# Designing a nanobody against a TPM domain-containing protein

The target is a TPM domain-containing protein from Nitriliruptoria.

Target sequence: MRRAARAALMALTTLPLTACGEPPVDLDVPEREPGQVVLDQAEILDQAEIEDRLRPFDDRDVVALTYETEQASRGEARRAGQLLIEQWGADVALVAVARPGDFESTIVDREDPRDRQRFFGIEPVDTFDVPGSLREEIVEETVPAIAVDNDWQQVFLAAAEDLRVGLAEREEREAGPGEPQTE

Starting nanobody, numbered sequentially along the chain: QVQLVESGGGSVQAGGSLRLSCAASGYTEDIVALGWFRQAPGKEREGVAALLKRSLITYYADSVKGRFTVSLDNAKNTVYLQMNSLKPEDTALYYCAAEVALESTGGDIRTRIYWGQGTQVTVSA

The predicted pose of the binder on its target:
């Protein structure tokens, strides 16, 4: 409390960082450990099993992020993935974000059960193309079908597998006789 | 939309039993959890029992463990609360609740809670 002057000075240097209507992402990204591909801040994953799935991504660096914030939203998930990609130098982030406690059902052991705010996203770095149709299939079909059981481990395993298969199929089409149409 | 209708409430003497039913209708395939809550006069609403629909894992408040059993009949989309060894302290309006997955778009995997209107349970000494 008596040290507010130092905090005020740092706040002055950071206040105009975001455009109107986009708050700073509520995530502190730690320094990346060598070989790390999982940042499970929500503590909902078996990290070793997720690492085993993510590490055979050929020549791509795919990372997983989970965390809780009262700011949970589609935009928060997108910006969190972009931040992780930037700070860790990764190619793709798989992101799950929820309000505190919302990864699990709120009906049991809650004084006031509530609607759950949970979001999943796939965020590639600008130089890596993940087809929009593949992303939509994963986030709108694959993930919701599993999240109904709150099985976040399987959410990440299935999303990673579908991403890997879809990218491999795209590469096969582009590498074969399928030159782009000249017209 | 999910609609929940409770039944089976009534009056019983202490030590007796009652079985509550909660029939779910509408988009019941999207239900992820079902639970029972109660509110006694002058008290806050409290959770009683719940179950996850696909895994069938169950949860109970400490005050009812060993006396109450929650179960699901998937064919009828009906959750039950079997209440045994009832005490006057169990007197309350009992509500069914369902947590329902909303249709996902763009990575939005939210849920919503639906409530029934409640059924009265009264336990006399």
């Amino acid at each position: 409390m008596r040290r507010a002057a130092r905090a005020a000075l740092m706040a002055l240097t950071t206040l105009p960082l975001t455009a109107c209507g986009e708050p700073p992402v509520d995530l502190d990204v730690p320094e990346r450990e060598p070989g790390q591909v999982v940042l499970d801040q929500a503590e909902i994953l078996d990290q070793a099993e997720i690492e085993d799935r993510l590490r055979p991504f050929d020549d791509r660096d795919v990372v997983a992020l989970t965390y809780e914030t009262e700011q949970a939203s589609r935009g928060e998930a997108r910006r969190a993935g972009q931040l992780l990609i930037e700070q860790w130098g990764a190619d793709v982030a798989l992101v799950a974000v929820a309000r505190p406690g919302d990864f699990e059902s709120t009906i049991v052991d809650r004084e006031d059960p509530r609607d759950r705010q949970r979001f999943f996203g796939i965020e590639p770095v600008d130089t890596f193309d993940v087809p929009g149709s593949l992303r939509e299939e994963i986030v709108e079909e694959t993930v919701p079908a599993i999240a109904v059981d709150n099985d976040w481990q399987q959410v990440f395993l299935a999303a990673a597998e579908d991403l890997r298969v879809g990218l491999a199929e795209r590469e096969e089409r582009e590498a074969g006789p399928g030159e782009p149409q000249t017209e | 939309q999910v609609q929940l209708v409770e039944s089976g409430g009534g009056s019983v003497q202490a030590g007796g039993s009652l079985r509550l039913s909660c029939a779910a209708s509408g988009y019941t395939e999207d239900i992820v959890a079902l639970g029972w809550f109660r509110q006694a006069p002058g008290k806050e609403r409290e959770g009683v029992a719940a179950l996850l629909k696909r895994s069938l894992i169950t949860y109970y408040a400490d005050s009812v463990k060993g006396r109450f059993t929650v179960s699901l009949d998937n064919a009828k989309n009906t959750v039950y609360l079997q209440m045994n060894s009832l005490k006057p302290e169990d007197t309350a309006l009992y509500y069914c609740a369902a947590e329902v997955a909303l249709e996902s778009t763009g990575g939005d995997i939210r849920t919503r809670i639906y409530w029934g209107q409640g059924t009265q349970v009264t336990v006399s000494a």

All structures and binding outcomes here are computed; none has been measured.

## Design 1

Q: What happens when the starting binder takes leucine 34 to threonine, arginine 54 to tyrosine and glycine 107 to phenylalanine?

A: Predicted binding is much weaker, so the start remains the reference. In CDR2, Arg54 forms a salt bridge with target Asp149 and a hydrogen bond to target Ala145's backbone; tyrosine loses both. In CDR3, Phe107 keeps the backbone bond to target Phe120 and adds packing on target Arg74 and Gly121. Position 34 only grazes the target either way. No single edit can be blamed.

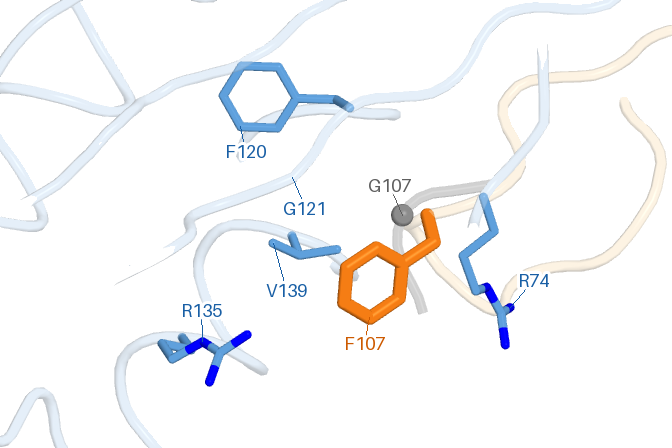
Glycine 107 to phenylalanine near target Arg74, Phe120 and Gly121, with the old side chain gray, the new orange and the target blue. Each close-up shows one of several predicted models, with close polar atoms joined by dashes; the description keeps to bonds found in a majority of the models.

## Design 2

Q: What about arginine 54 to tyrosine with isoleucine 109 to glycine?

A: Computed binding drops sharply, and both edits are discarded. No reliable pose emerges. In the reference, CDR3's Ile109 pairs its backbone with target Arg118 and packs against target Phe119, Pro144 and Trp152. Glycine plausibly removes a hydrophobic anchor, though the tyrosine may contribute too.

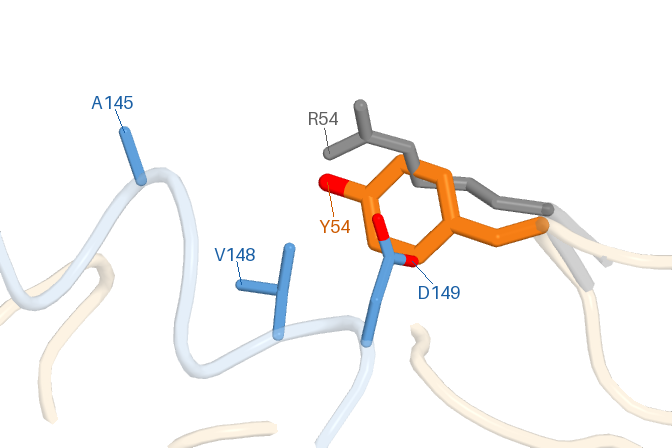
Arginine 54 to tyrosine, laid onto the earlier pose, beside target Ala145, Val148 and Asp149.

## Design 3

Q: How do leucine 52 to isoleucine and alanine 98 to arginine fare?

A: Predicted binding is about the same, and the reference stays. CDR2's position 52 trades a glancing touch on target Ser105 for packing on target Thr106. Arg98, in CDR3, finds no lasting partner.

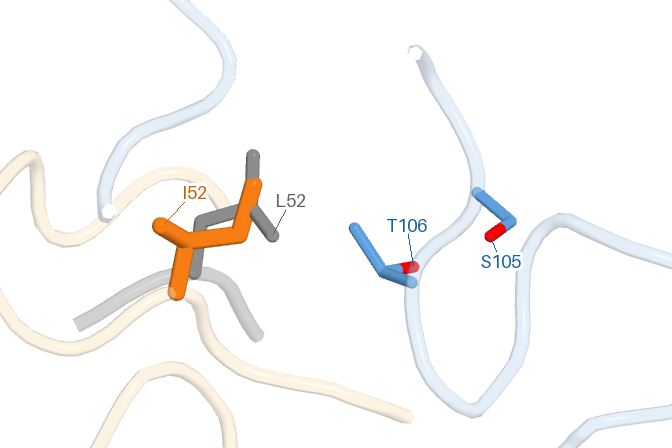
Leucine 52 to isoleucine near target Ser105 and Thr106.

## Design 4

Q: What does alanine 50 to leucine do in CDR2?

A: Computed binding holds level, so alanine stays. The larger side chain packs on target Thr106 and Ile107 instead of Val108, while the binder's Glu99 loses contact with target Ser105 and Ile107. Gains and losses appear to cancel.

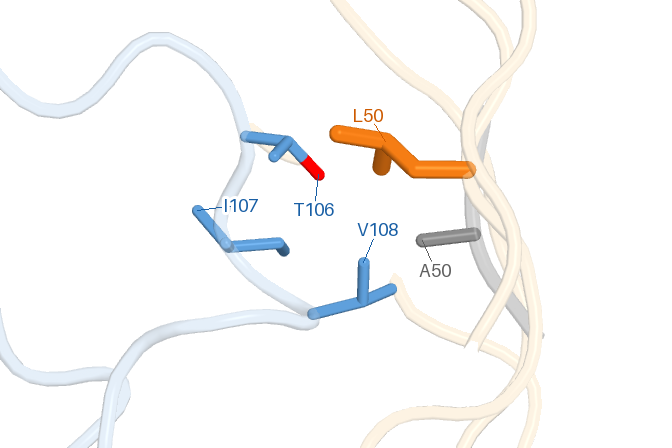
Alanine 50 to leucine beside target Thr106, Ile107 and Val108.

## Design 5

Q: And isoleucine 109 to proline?

A: It underperforms in silico and is dropped. Proline packs on target Pro144 and Val148, but the hydrogen bonds to target Arg118 vanish and the pose shifts. Proline has no backbone NH to donate, which probably spoils pairing with this target strand.

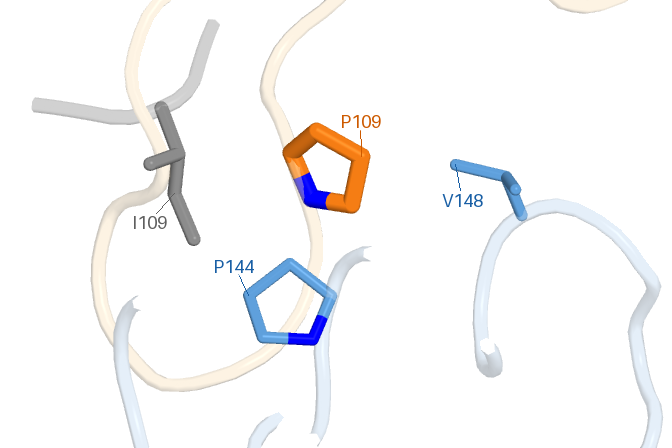
Isoleucine 109 to proline near target Pro144 and Val148, with the old binder laid onto the new pose.

## Design 6

Q: What follows from aspartate 108 to glutamate in CDR3?

A: Predicted binding is stronger, making this the new reference. Glutamate keeps the salt bridge with target Arg74 and the packing on target Phe119, and adds a hydrogen bond to target Gln117. Its extra methylene may help it reach both polar partners in this setting.

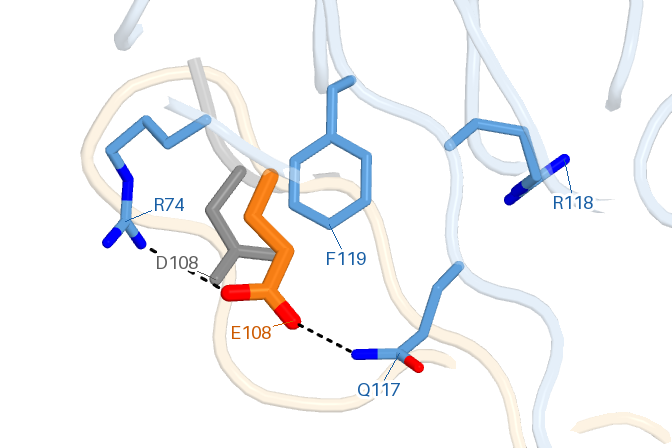
Aspartate 108 to glutamate among target Arg74, Gln117 and Phe119.

## Design 7

Q: What comes of alanine 33 to glutamate, leucine 52 to lysine and threonine 105 to serine?

A: Computed binding goes up, and all three enter the reference. In CDR1, Ala33 has no steady contact, whereas Glu33 hydrogen-bonds to target Thr106 and the backbone of target Ile107. Lys52 reaches the backbones of target Ser105 and Asp149, despite the like charge of target Arg116 nearby. In CDR3, position 105 and Glu108 lose their bonds to target Arg74. The new hydrogen bonds may outweigh those losses, but no edit is isolated.

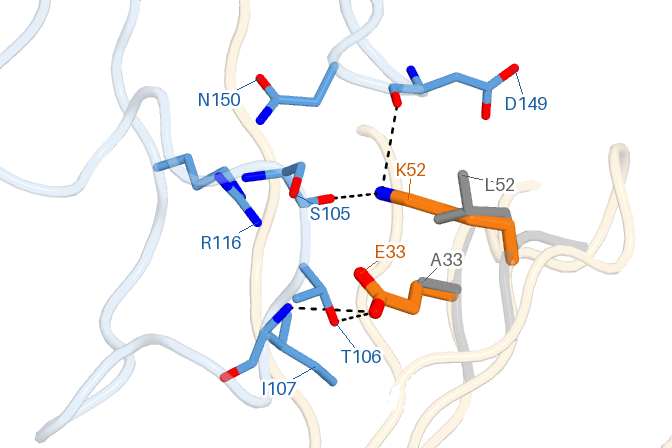
Alanine 33 to glutamate and leucine 52 to lysine near target Ser105, Thr106, Ile107 and Asp149.

## Design 8

Q: How does the binder respond to arginine 54 to lysine and serine 105 to glycine?

A: Predicted binding barely moves, and neither edit is kept. Lys54 gives up the bonds to target Asp149 and Ala145, while Gly105 gains a backbone bond to target Arg74. The Arg54 salt bridge seems dispensable here.

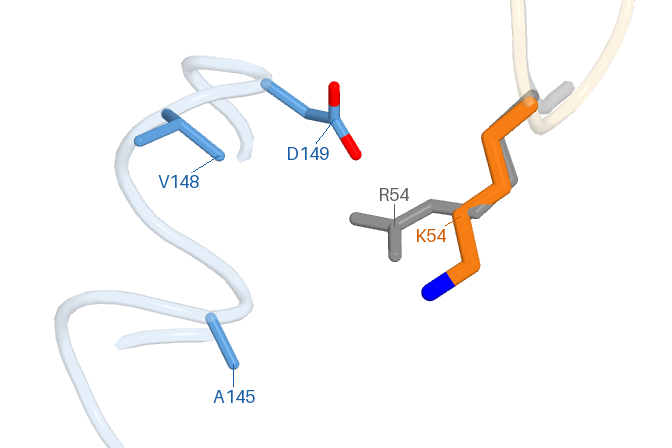
Arginine 54 to lysine beside target Ala145, Val148 and Asp149.

## Design 9

Q: What about valine 32 to threonine in CDR1?

A: It matches the reference in silico and is not adopted. Both residues pack on target Val148, probably because they share a branched shape.

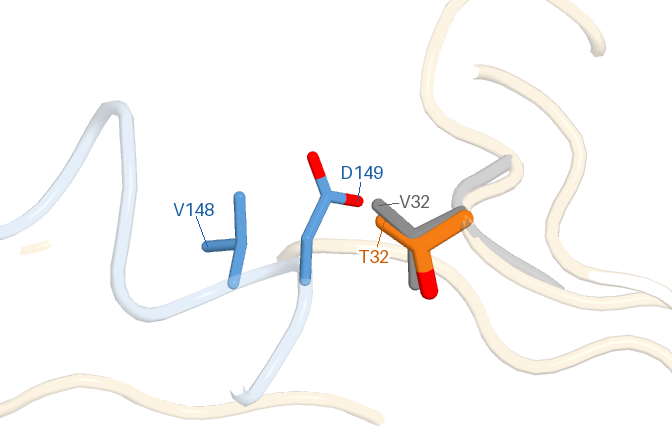
Valine 32 to threonine near target Val148 and Asp149.

## Design 10

Q: What happens with serine 105 to threonine, glutamate 108 to aspartate and arginine 112 to lysine, all in CDR3?

A: Computed binding is essentially unchanged, so the reference stands. Thr105 regains the backbone bond to target Arg74, and Lys112 preserves the salt bridge with target Asp115. Asp108 now bonds to target Gln117 just as glutamate does, so the value of extra length seems to depend on context.

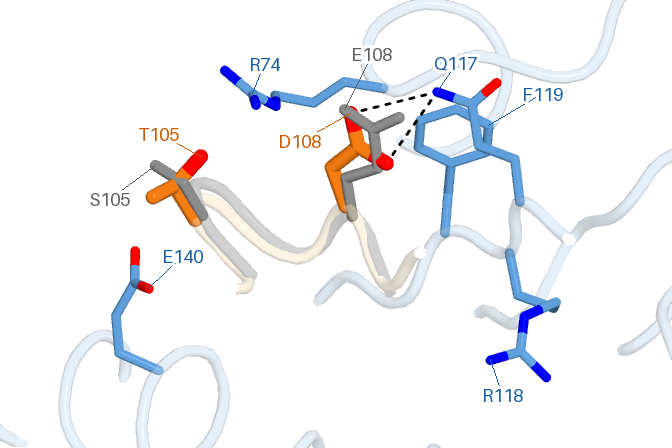
Glutamate 108 to aspartate and serine 105 to threonine near target Arg74, Gln117, Phe119 and Glu140.

## Design 11

Q: Where do aspartate 30 to serine, arginine 54 to lysine and leucine 56 to glycine lead?

A: Predicted binding stays level, and none is retained. Positions 30 in CDR1 and 56 in CDR2 make no steady target contact before or after. Lys54 again only brushes target Asp149, at no evident cost.

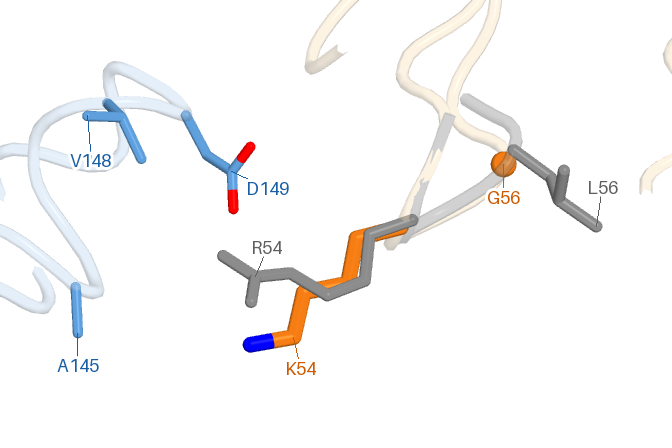
Arginine 54 to lysine and leucine 56 to glycine, with target Ala145, Val148 and Asp149.

## Design 12

Q: What of arginine 54 to histidine, glutamate 99 to aspartate and glutamate 108 to arginine?

A: The design ties with the reference in silico and is set aside. His54 loses the salt bridge with target Asp149, while CDR3's Asp99 keeps the one with target Arg116. Arg108 still packs on target Phe119, but loses target Gln117 and puts positive charge near target Arg74. The contacts do not explain why this is tolerated.

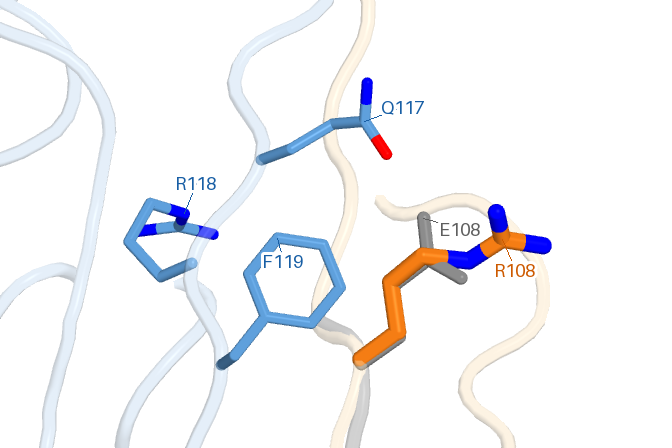
Glutamate 108 to arginine beside target Gln117, Arg118 and Phe119.

## Design 13

Q: How do glutamate 33 to glutamine and lysine 52 to arginine compare?

A: Computed binding is similar, leaving the reference in place. Gln33 retains the bonds to target Thr106 and Ile107. Arg52 retains those to the target backbone and adds one at Val148. Hydrogen bonding may matter more than charge at position 33.

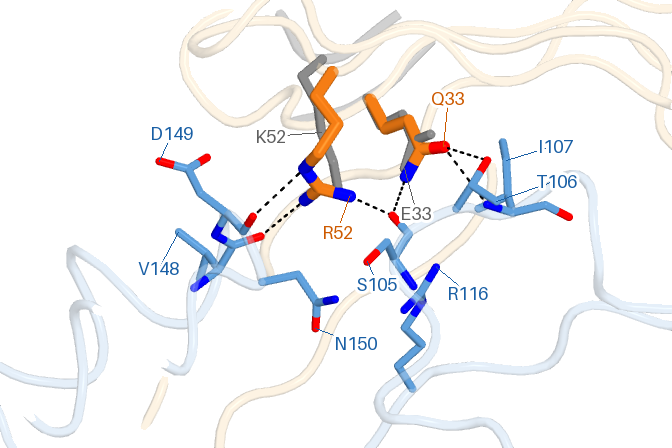
Glutamate 33 to glutamine and lysine 52 to arginine near target Ser105, Thr106, Ile107, Val148 and Asp149.

## Design 14

Q: What results from valine 32 to threonine with alanine 101 to proline?

A: The pair outperforms in silico and becomes the reference. Both positions pack on target Val148 before and after, and the binder's Glu99 gains a hydrogen bond to target Asn150. Thr32 alone is neutral in design 9, which points to Pro101, alone or with threonine. Its ring may stiffen CDR3 in a suitable shape.

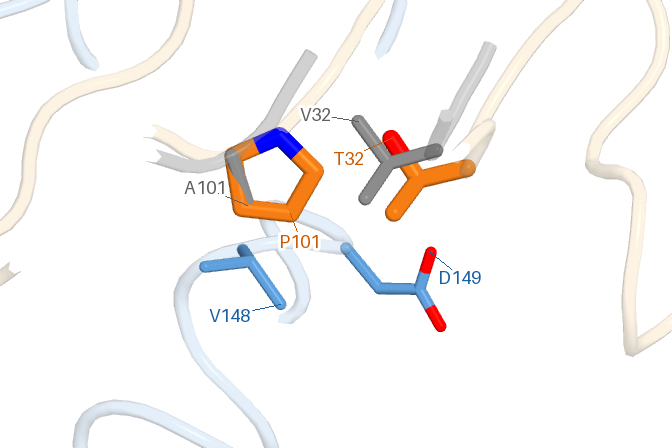
Valine 32 to threonine and alanine 101 to proline near target Val148 and Asp149.

## Design 15

Q: What do alanine 50 to valine, tyrosine 59 to histidine and arginine 110 to glutamine bring?

A: Computed binding goes down, so the reference holds. Val50 adds packing on target Ile107, and CDR2's His59 packs on target Thr106 as tyrosine does. In CDR3, neutral Gln110 loses the salt bridge with target Asp115. That is a plausible cause, but the binder's Thr32 and Glu99 also lose contacts, and the edits cannot be separated.

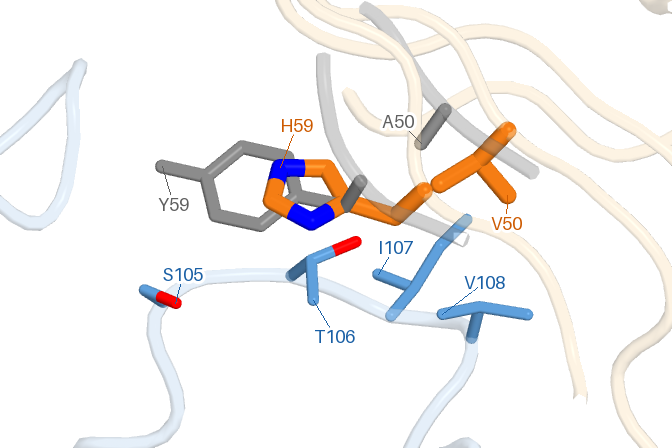
Alanine 50 to valine and tyrosine 59 to histidine near target Thr106, Ile107 and Val108.

## Design 16

Q: What happens with serine 105 to tyrosine, glycine 107 to methionine and arginine 112 to histidine?

A: Predicted binding is comparable, and the edits are not carried forward. Met107 keeps the backbone bond to target Phe120 and adds packing on target Arg74, Phe120 and Val139. Tyr105 and neighboring Gly106 lose their backbone bonds to the target, and His112 swaps the salt bridge with target Asp115 for a hydrogen bond. New packing may offset these losses.

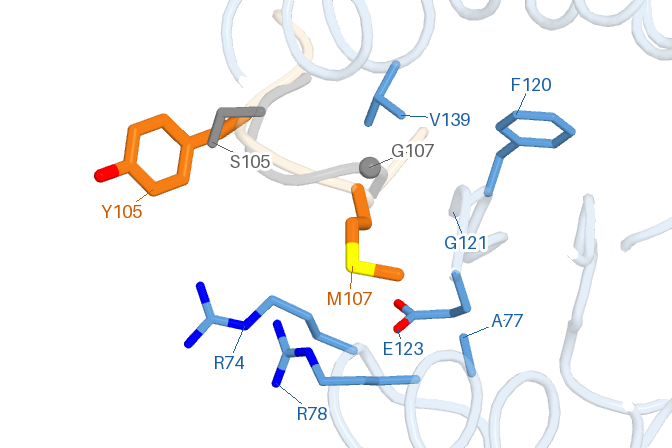
Glycine 107 to methionine and serine 105 to tyrosine near target Arg74, Phe120 and Val139.

## What the predictions favor

Design 14 is the best overall, with far stronger predicted binding than the start. It carries Thr32, Glu33, Lys52, Pro101, Ser105 and Glu108.

Final sequence: QVQLVESGGGSVQAGGSLRLSCAASGYTEDITELGWFRQAPGKEREGVAALKKRSLITYYADSVKGRFTVSLDNAKNTVYLQMNSLKPEDTALYYCAAEVPLESSGGEIRTRIYWGQGTQVTVSA

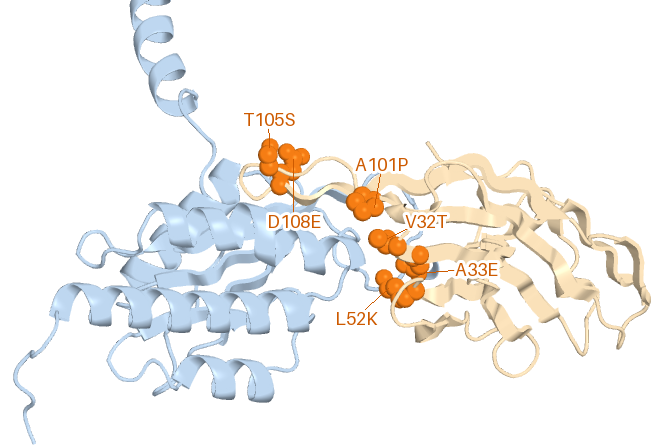
The final complex, with the target pale blue, the binder pale orange and side chains that differ from the start as orange spheres.

The predictions favor a CDR3 whose backbone at 107, 109 and 111 pairs with the target strand from Arg116 to Phe120, with hydrophobic Ile109 against target Pro144. Around it, they favor an acid at binder position 99 facing target Arg116, glutamate at 108 near target Arg74 and Gln117, and arginines at 110 and 112 facing target Asp115, although 108 and 112 tolerate substitutes.

They also favor glutamate or glutamine at binder position 33 and lysine or arginine at 52 for hydrogen bonds to the target's Ser105–Ile107 stretch, with Thr32 and Pro101 against target Val148.

They argue against proline at 109. Glycine at 109, tyrosine at 54 and the combination of Val50, His59 and Gln110 also look best avoided, though these edits appear only alongside others.